Researcher: The target is a 4Fe-4S ferredoxin-type domain-containing protein from Methanosphaera, with this sequence: MYEVEIDRTNCKGCGACTKTSQLLYLDDDNVIAMQGAFMDDESVEGVVKTLYEIETPASICPNDCFTVYDYDTTEEIEIERRALI

The starting design is a 92-residue minibinder: SRRLEIRKLIRSLVKRAKAGQDIPEVERLARETLALVESLMRIAARELARARNAGDTRRANHYAALYGILEMLRRNTNGVLRLVVEARRRQQ

Co-folded model of the target and the binder:
Amino acid sequence: MYEVEIDRTNCKGCGACTKTSQLLYLDDDNVIAMQGAFMDDESVEGVVKTLYEIETPASICPNDCFTVYDYDTTEEIEIERRALI
Amino acid sequence: SRRLEIRKLIRSLVKRAKAGQDIPEVERLARETLALVESLMRIAARELARARNAGDTRRANHYAALYGILEMLRRNTNGVLRLVVEARRRQQ
Repeated sequence: MYEVEIDRTNCKGCGACTKTSQLLYLDDDNVIAMQGAFMDDESVEGVVKTLYEIETPASICPNDCFTVYDYDTTEEIEIERRALI
Repeated sequence: SRRLEIRKLIRSLVKRAKAGQDIPEVERLARETLALVESLMRIAARELARARNAGDTRRANHYAALYGILEMLRRNTNGVLRLVVEARRRQQ
């Protein structure tokens, strides 16, 4: 399992990540949100069972909003950036 | 936020426990953190029940998600305590 932290204050609302994951959507303020996650004005905090559920959206975000941790070790997982555009 | 500070503390405690550094302090802080997290879980569970009883789906989803994050923090804190036990065995 993996912990996902998304910085909503860095999100510009481009929507690229939501096209790569069924867990992700833009809320009514056009800011990144995640199904089943804890959310406040500044952050999304969630857990995913597998890395592939979040790896692609984390890799393409142009503002680097995503941080992923191994749930058990608490160590950060380095996600290699990929340009979608 | 308070949850992000707890996460940072847990990560630092894991590193110190794996290195065998400051084990009595690491244990004390882990036990204090566990007590805090369990207290927050009881509050979140109470607020979840209240939201469900009121038919407030938005607030219920909020506290259910919070409870899930707190469960993760509890598990990680117990992981620190297991590392403390292992570190003490190696130092004997």

Where do they meet?

Modeller: Every structure and binding effect here comes from computation, with nothing measured. Binder helices 1 and 3 lie across acidic strands and loops of the target. Helix 1 offers R3, R7, R11 and K18 to the target's E3, D40, E45 and E75. Helix 3 mostly supplies close packing, running from target F38, past E45, to Y71 and T74.

Researcher: The starting design is our incumbent, then. Binder H62 on helix 3 rests against target F38. What does H62V do?

Modeller: The modelled interaction gets weaker, so histidine stays. The variant cannot be placed reliably on the target, which leaves its contacts unknown. Valine is short, branches close to the backbone and is a modest helix former, so it may serve poorly as a partner for the F38 ring.

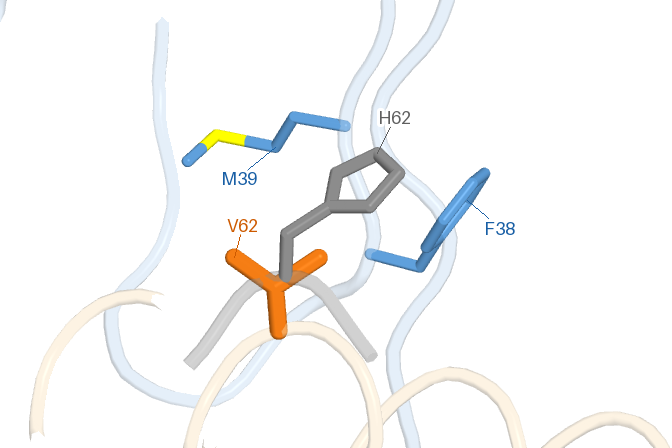
Binder mutation H62V near target F38 and M39, with the old side chain in gray, the new one in orange and target residues in blue. Here and below, any dashes link polar atoms that lie close in one sampled model; the text follows the consensus of the predictions, so the two can differ.

Researcher: On helix 1, binder R3 touches target F38 and forms salt bridges with D40 and E45. How does R3Y fare?

Modeller: It is predicted to diminish binding and is dropped. No trustworthy arrangement of the complex emerges. Tyrosine gives up the positive charge, and its rigid ring may be hard to fit beside those carboxylates.

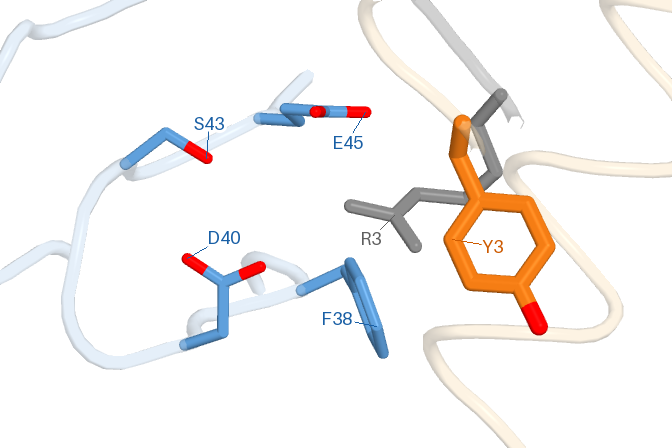
Binder mutation R3Y beside target F38, D40, S43 and E45.

Researcher: Binder E71 is on helix 3 and has no lasting contact with the target. What about E71I?

Modeller: Predicted binding is essentially unchanged, and the incumbent stands. Isoleucine does not engage the target either. Elsewhere, binder N76 gains a hydrogen bond to target E3, while binder R7 loses its packing against E3 and E45 and its salt bridge to E45. These shifts may cancel or simply matter little.

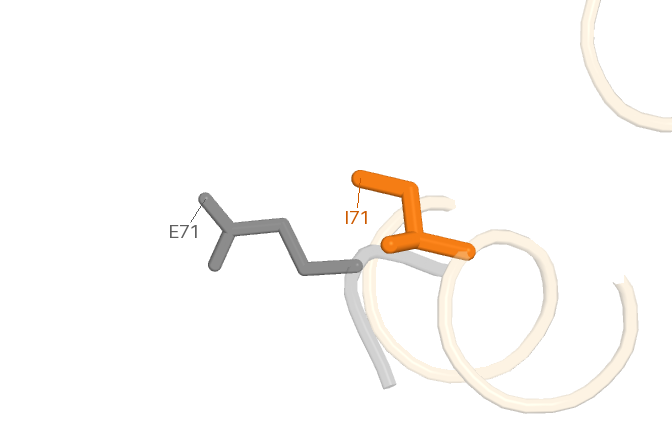
Binder mutation E71I, with no target residue near enough to be drawn.

Researcher: Further along helix 3, binder R75 leans on target Y71. What happens with R75H?

Modeller: The modelled interaction gets much stronger, and this variant becomes the incumbent. Histidine keeps the Y71 contact and adds a hydrogen bond to target D72. Its compact, polar ring probably suits a loop where an aromatic and an acidic residue sit side by side. The gain comes even though binder R7 stops packing against target E45 and binder R11 loses its hydrogen bond to the backbone of target T74.

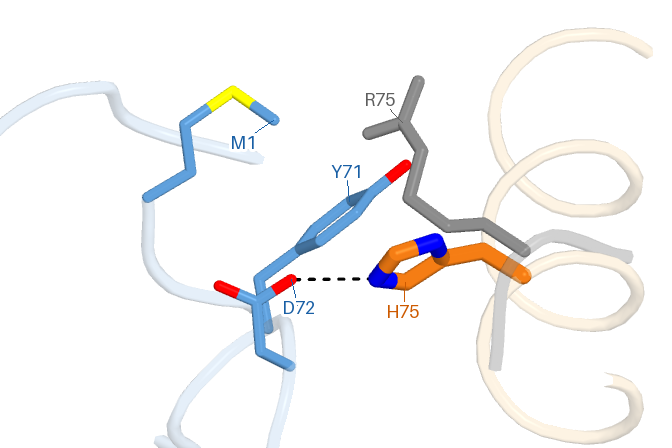
Binder mutation R75H with target M1, Y71 and D72.

Researcher: With H75 in place, binder H62 still lies against target F38. How does H62M compare?

Modeller: The prediction is about level, so H62 is retained. Methionine touches F38 as histidine does. Taken with the valine result, this suggests that the position needs reach or a suitable shape more than it needs histidine's polar atoms.

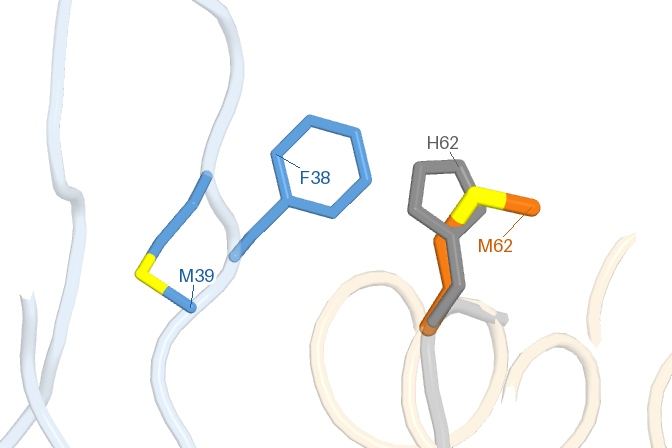
Binder mutation H62M next to target F38 and M39.

Researcher: In the incumbent, binder R3 lies along target F38 and E45 and pairs its charge with D40 and E45. What does R3M give?

Modeller: A weaker modelled interaction, so arginine remains. Methionine preserves the F38 contact but loses the salt bridges, and binder L4 settles against target E5 and E45. The likely lesson is that nonpolar contact alone cannot replace a polar link from this position to the acidic strands.

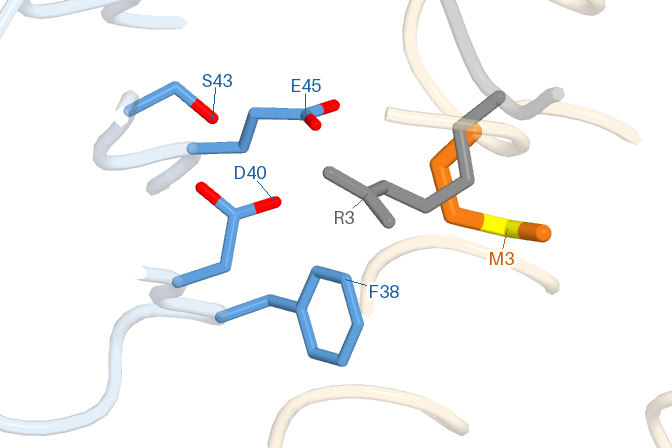
Binder mutation R3M among target F38, D40, S43 and E45.

Researcher: Binder H75 sits against target Y71 and hydrogen-bonds to D72. And H75F?

Modeller: That mutation is predicted to diminish binding, and H75 is kept. Phenylalanine touches both Y71 and D72 but cannot make the hydrogen bond. Binder R7 regains its packing with target E45, and binder R11 its bond to the target T74 backbone, without making up the difference. Histidine's advantage therefore seems to depend on its polar nitrogens.

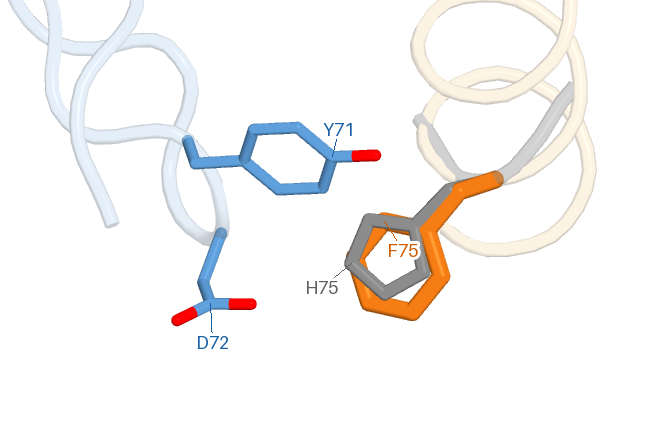
Binder mutation H75F beside target Y71 and D72.

Researcher: Binder R7, on helix 1, now has salt bridges to target E3, E5 and E45. What is the effect of R7A?

Modeller: It is predicted to boost binding, making R7A/R75H the incumbent. Alanine only grazes target E5, but binder L4 comes to rest against E5 and E45. Removing the long side chain may let the helix seat more snugly. Exposed salt bridges can also be worth less than they appear, because forming them costs hydration and side-chain freedom.

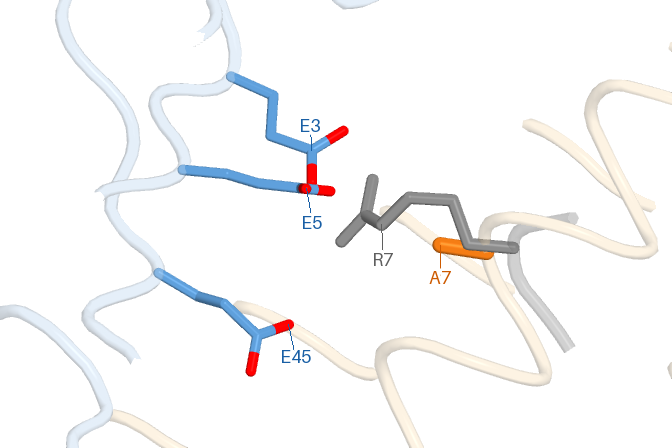
Binder mutation R7A opposite target E3, E5 and E45.

Researcher: Binder I69, in the middle of the helix 3 contact face, presses against target E45. How does I69H do?

Modeller: The modelled interaction gets far weaker, and isoleucine stays. There is no dependable placement of this variant to inspect. A plausible reading is that the position needs an aliphatic shape against the target strand, including the carbon portion of E45, which a flat, polar ring cannot supply.

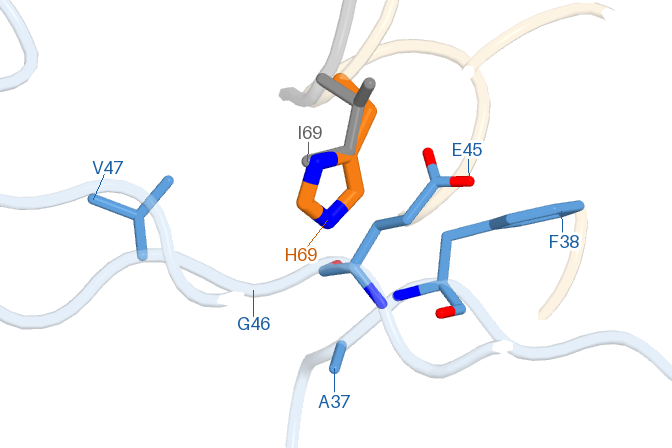
Binder mutation I69H with target A37, F38, E45, G46 and V47.

Researcher: A turn earlier on that helix, binder L66 contacts target F38. What about L66E?

Modeller: Computed binding hardly moves, so the incumbent keeps leucine. Glutamate still meets F38, and binder I69 picks up a contact with target G46. Perhaps glutamate's methylene groups cover the ring while its charge points toward water, which would explain why an acid is tolerated so near an acidic surface.

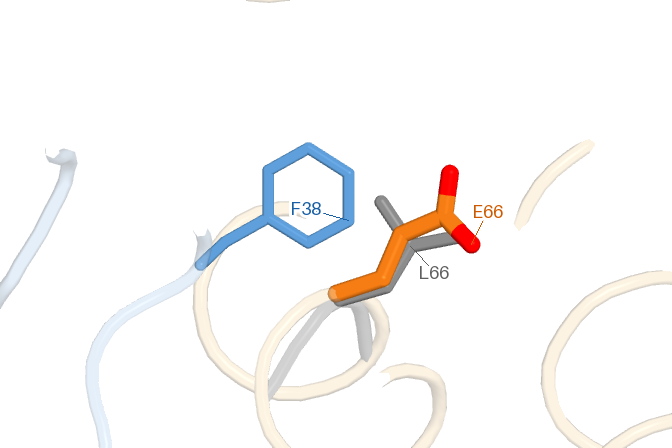
Binder mutation L66E next to target F38.

Researcher: Binder K18, toward the far end of helix 1, forms a salt bridge with target E75. What does K18Y do?

Modeller: Predicted binding falls sharply, and lysine is retained. The variant has no reliable bound arrangement, so the cause is an inference. Tyrosine cannot pair charges with E75, and that pairing may tether this end of the helix to the target loop.

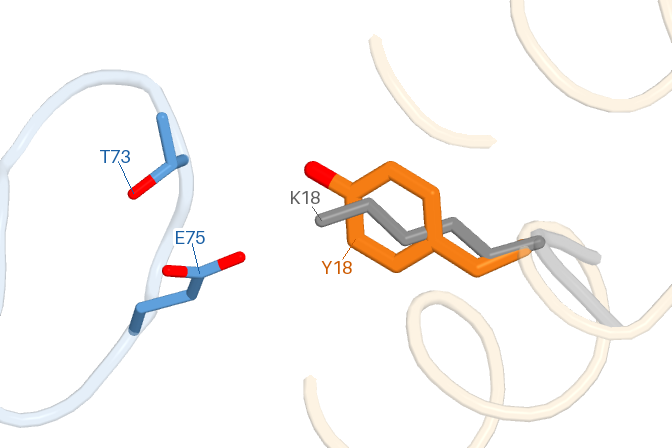
Binder mutation K18Y, overlaid on the incumbent's pose, near target T73 and E75.

Researcher: Binder M72 on helix 3 nestles against target E3 and Y71. How does M72R turn out?

Modeller: It is predicted to diminish binding greatly, so methionine stays. Arginine keeps both contacts and even adds a salt bridge to E3, while binder I69 reaches target F38. However, binder H75 loses its hold on target Y71 and D72, and binder L4 leaves target E5. The larger, charged group probably disturbs the neighbouring histidine, at a cost the new bridge cannot repay.

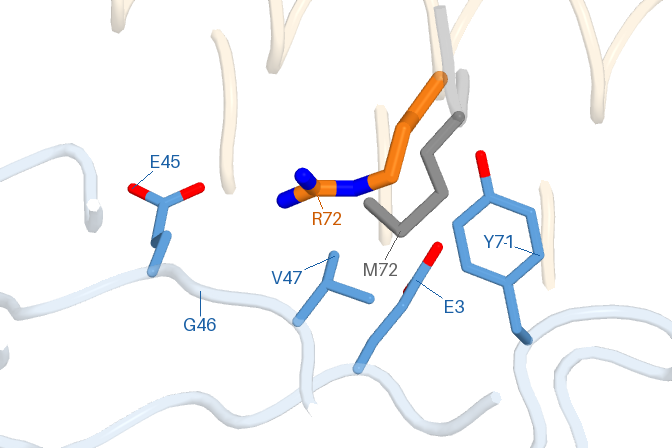
Binder mutation M72R among target E3, E45, G46, V47 and Y71.

Researcher: On helix 1, binder R11 makes salt bridges with target E3 and E5, and it both touches and hydrogen-bonds to target Y69. What follows from R11Y?

Modeller: The modelled interaction becomes much weaker, leaving the incumbent in place. The complex is too uncertain for new contacts to be read. Arginine's guanidinium group can serve neighbouring carboxylates and a tyrosine together, and a neutral phenol is unlikely to sustain that network.

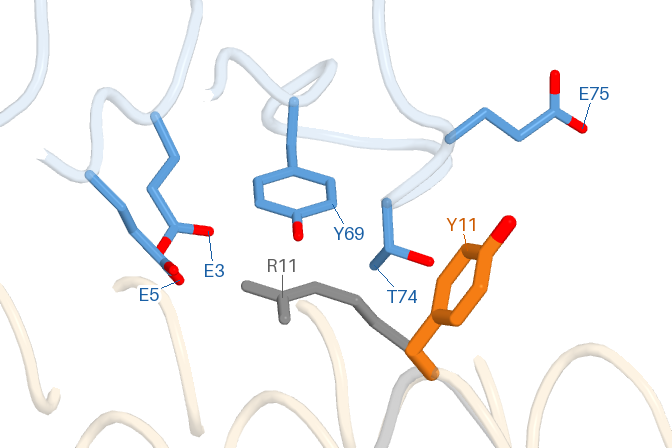
Binder mutation R11Y, overlaid on the incumbent's pose, with target E3, E5, Y69, T74 and E75.

Researcher: Back at binder I69, which rests on target E45, what does I69T give?

Modeller: A large drop in predicted binding, so I69 is kept, and again no credible placement results. Threonine shares isoleucine's branching but is smaller and polar. Since histidine also fares badly, hydrophobic bulk of a fitting shape is probably what counts here.

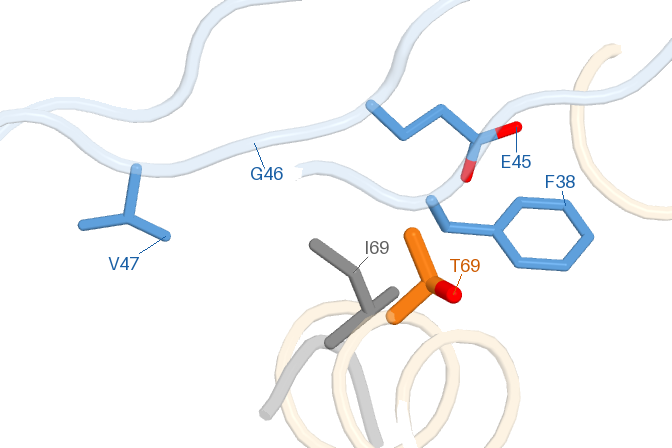
Binder mutation I69T near target F38, E45, G46 and V47.

Researcher: Binder R3 still touches target F38 and bridges to D40 and E45. How about R3T?

Modeller: The modelled interaction gets stronger, and R3T/R7A/R75H becomes the incumbent. Threonine trades the F38 contact and the salt bridges for a hydrogen bond to target E45. Binder S1 also hydrogen-bonds to E45, and binder I69 gains contact with target G46. A short hydroxyl side chain may let the binder's N-terminus approach while keeping a polar link, whereas tyrosine is bulky and methionine has no such donor. Those variants carry R7, though, so the comparison is imperfect.

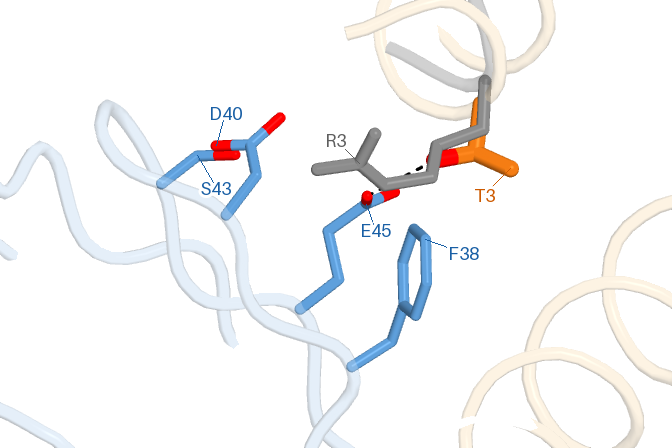
Binder mutation R3T beside target F38, D40, S43 and E45.

Researcher: Binder N76 on helix 3 lies against target T74. What happens with N76S?

Modeller: It is predicted to diminish binding, and asparagine remains. Serine only brushes target Y71 and T74, so it is probably too short to fill the space beside this loop.

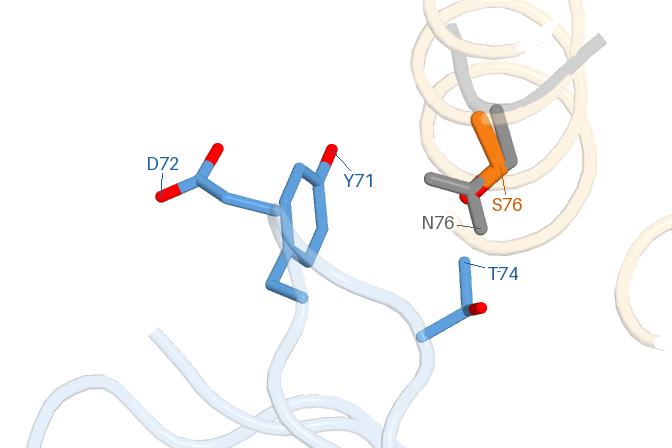
Binder mutation N76S with target Y71, D72 and T74.

Researcher: Which design ranks highest overall?

Modeller: R3T/R7A/R75H, whose modelled interaction is far stronger than that of the start and whose interface is predicted with confidence. Its sequence is: SRTLEIAKLIRSLVKRAKAGQDIPEVERLARETLALVESLMRIAARELARARNAGDTRRANHYAALYGILEMLRHNTNGVLRLVVEARRRQQ

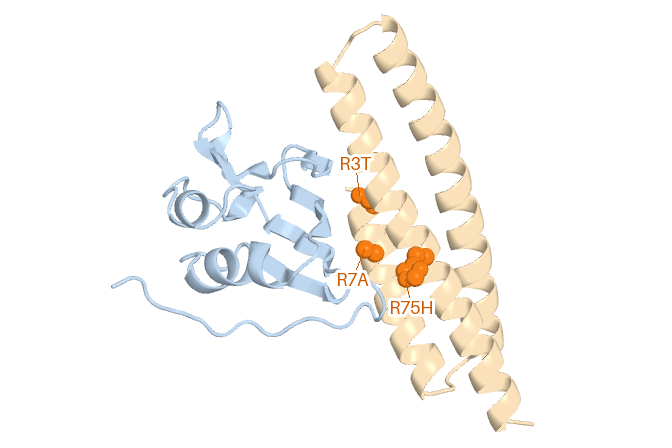
The whole final complex, with the target in pale blue, the binder in pale orange and the side chains of R3T/R7A/R75H as orange spheres.

Researcher: What does this target want from a binder?

Modeller: On helix 1, the predictions favor positive charge at particular places: binder R11 for target E3, E5 and Y69, and binder K18 for target E75. Nearer the N-terminus they favor small residues, with threonine at binder position 3 bonding to target E45, and alanine at 7 apparently leaving room for binder L4.

On helix 3, they favor hydrophobic I69 against target E45 and G46, and uncharged M72 against target E3 and Y71. Binder position 75 does best with a ring that can meet target Y71 and hydrogen-bond to D72, and position 76 with asparagine's reach toward target T74. There is more latitude around target F38, where binder position 62 accepts histidine or methionine, and 66 leucine or glutamate.

In the binder, the predictions argue against tyrosine at 3, 11 or 18, methionine at 3, valine at 62, polar replacements at 69, arginine at 72, phenylalanine at 75 and serine at 76. Acidic as this surface is, a salt bridge appears to help only where the side chain also lets its neighbours fit.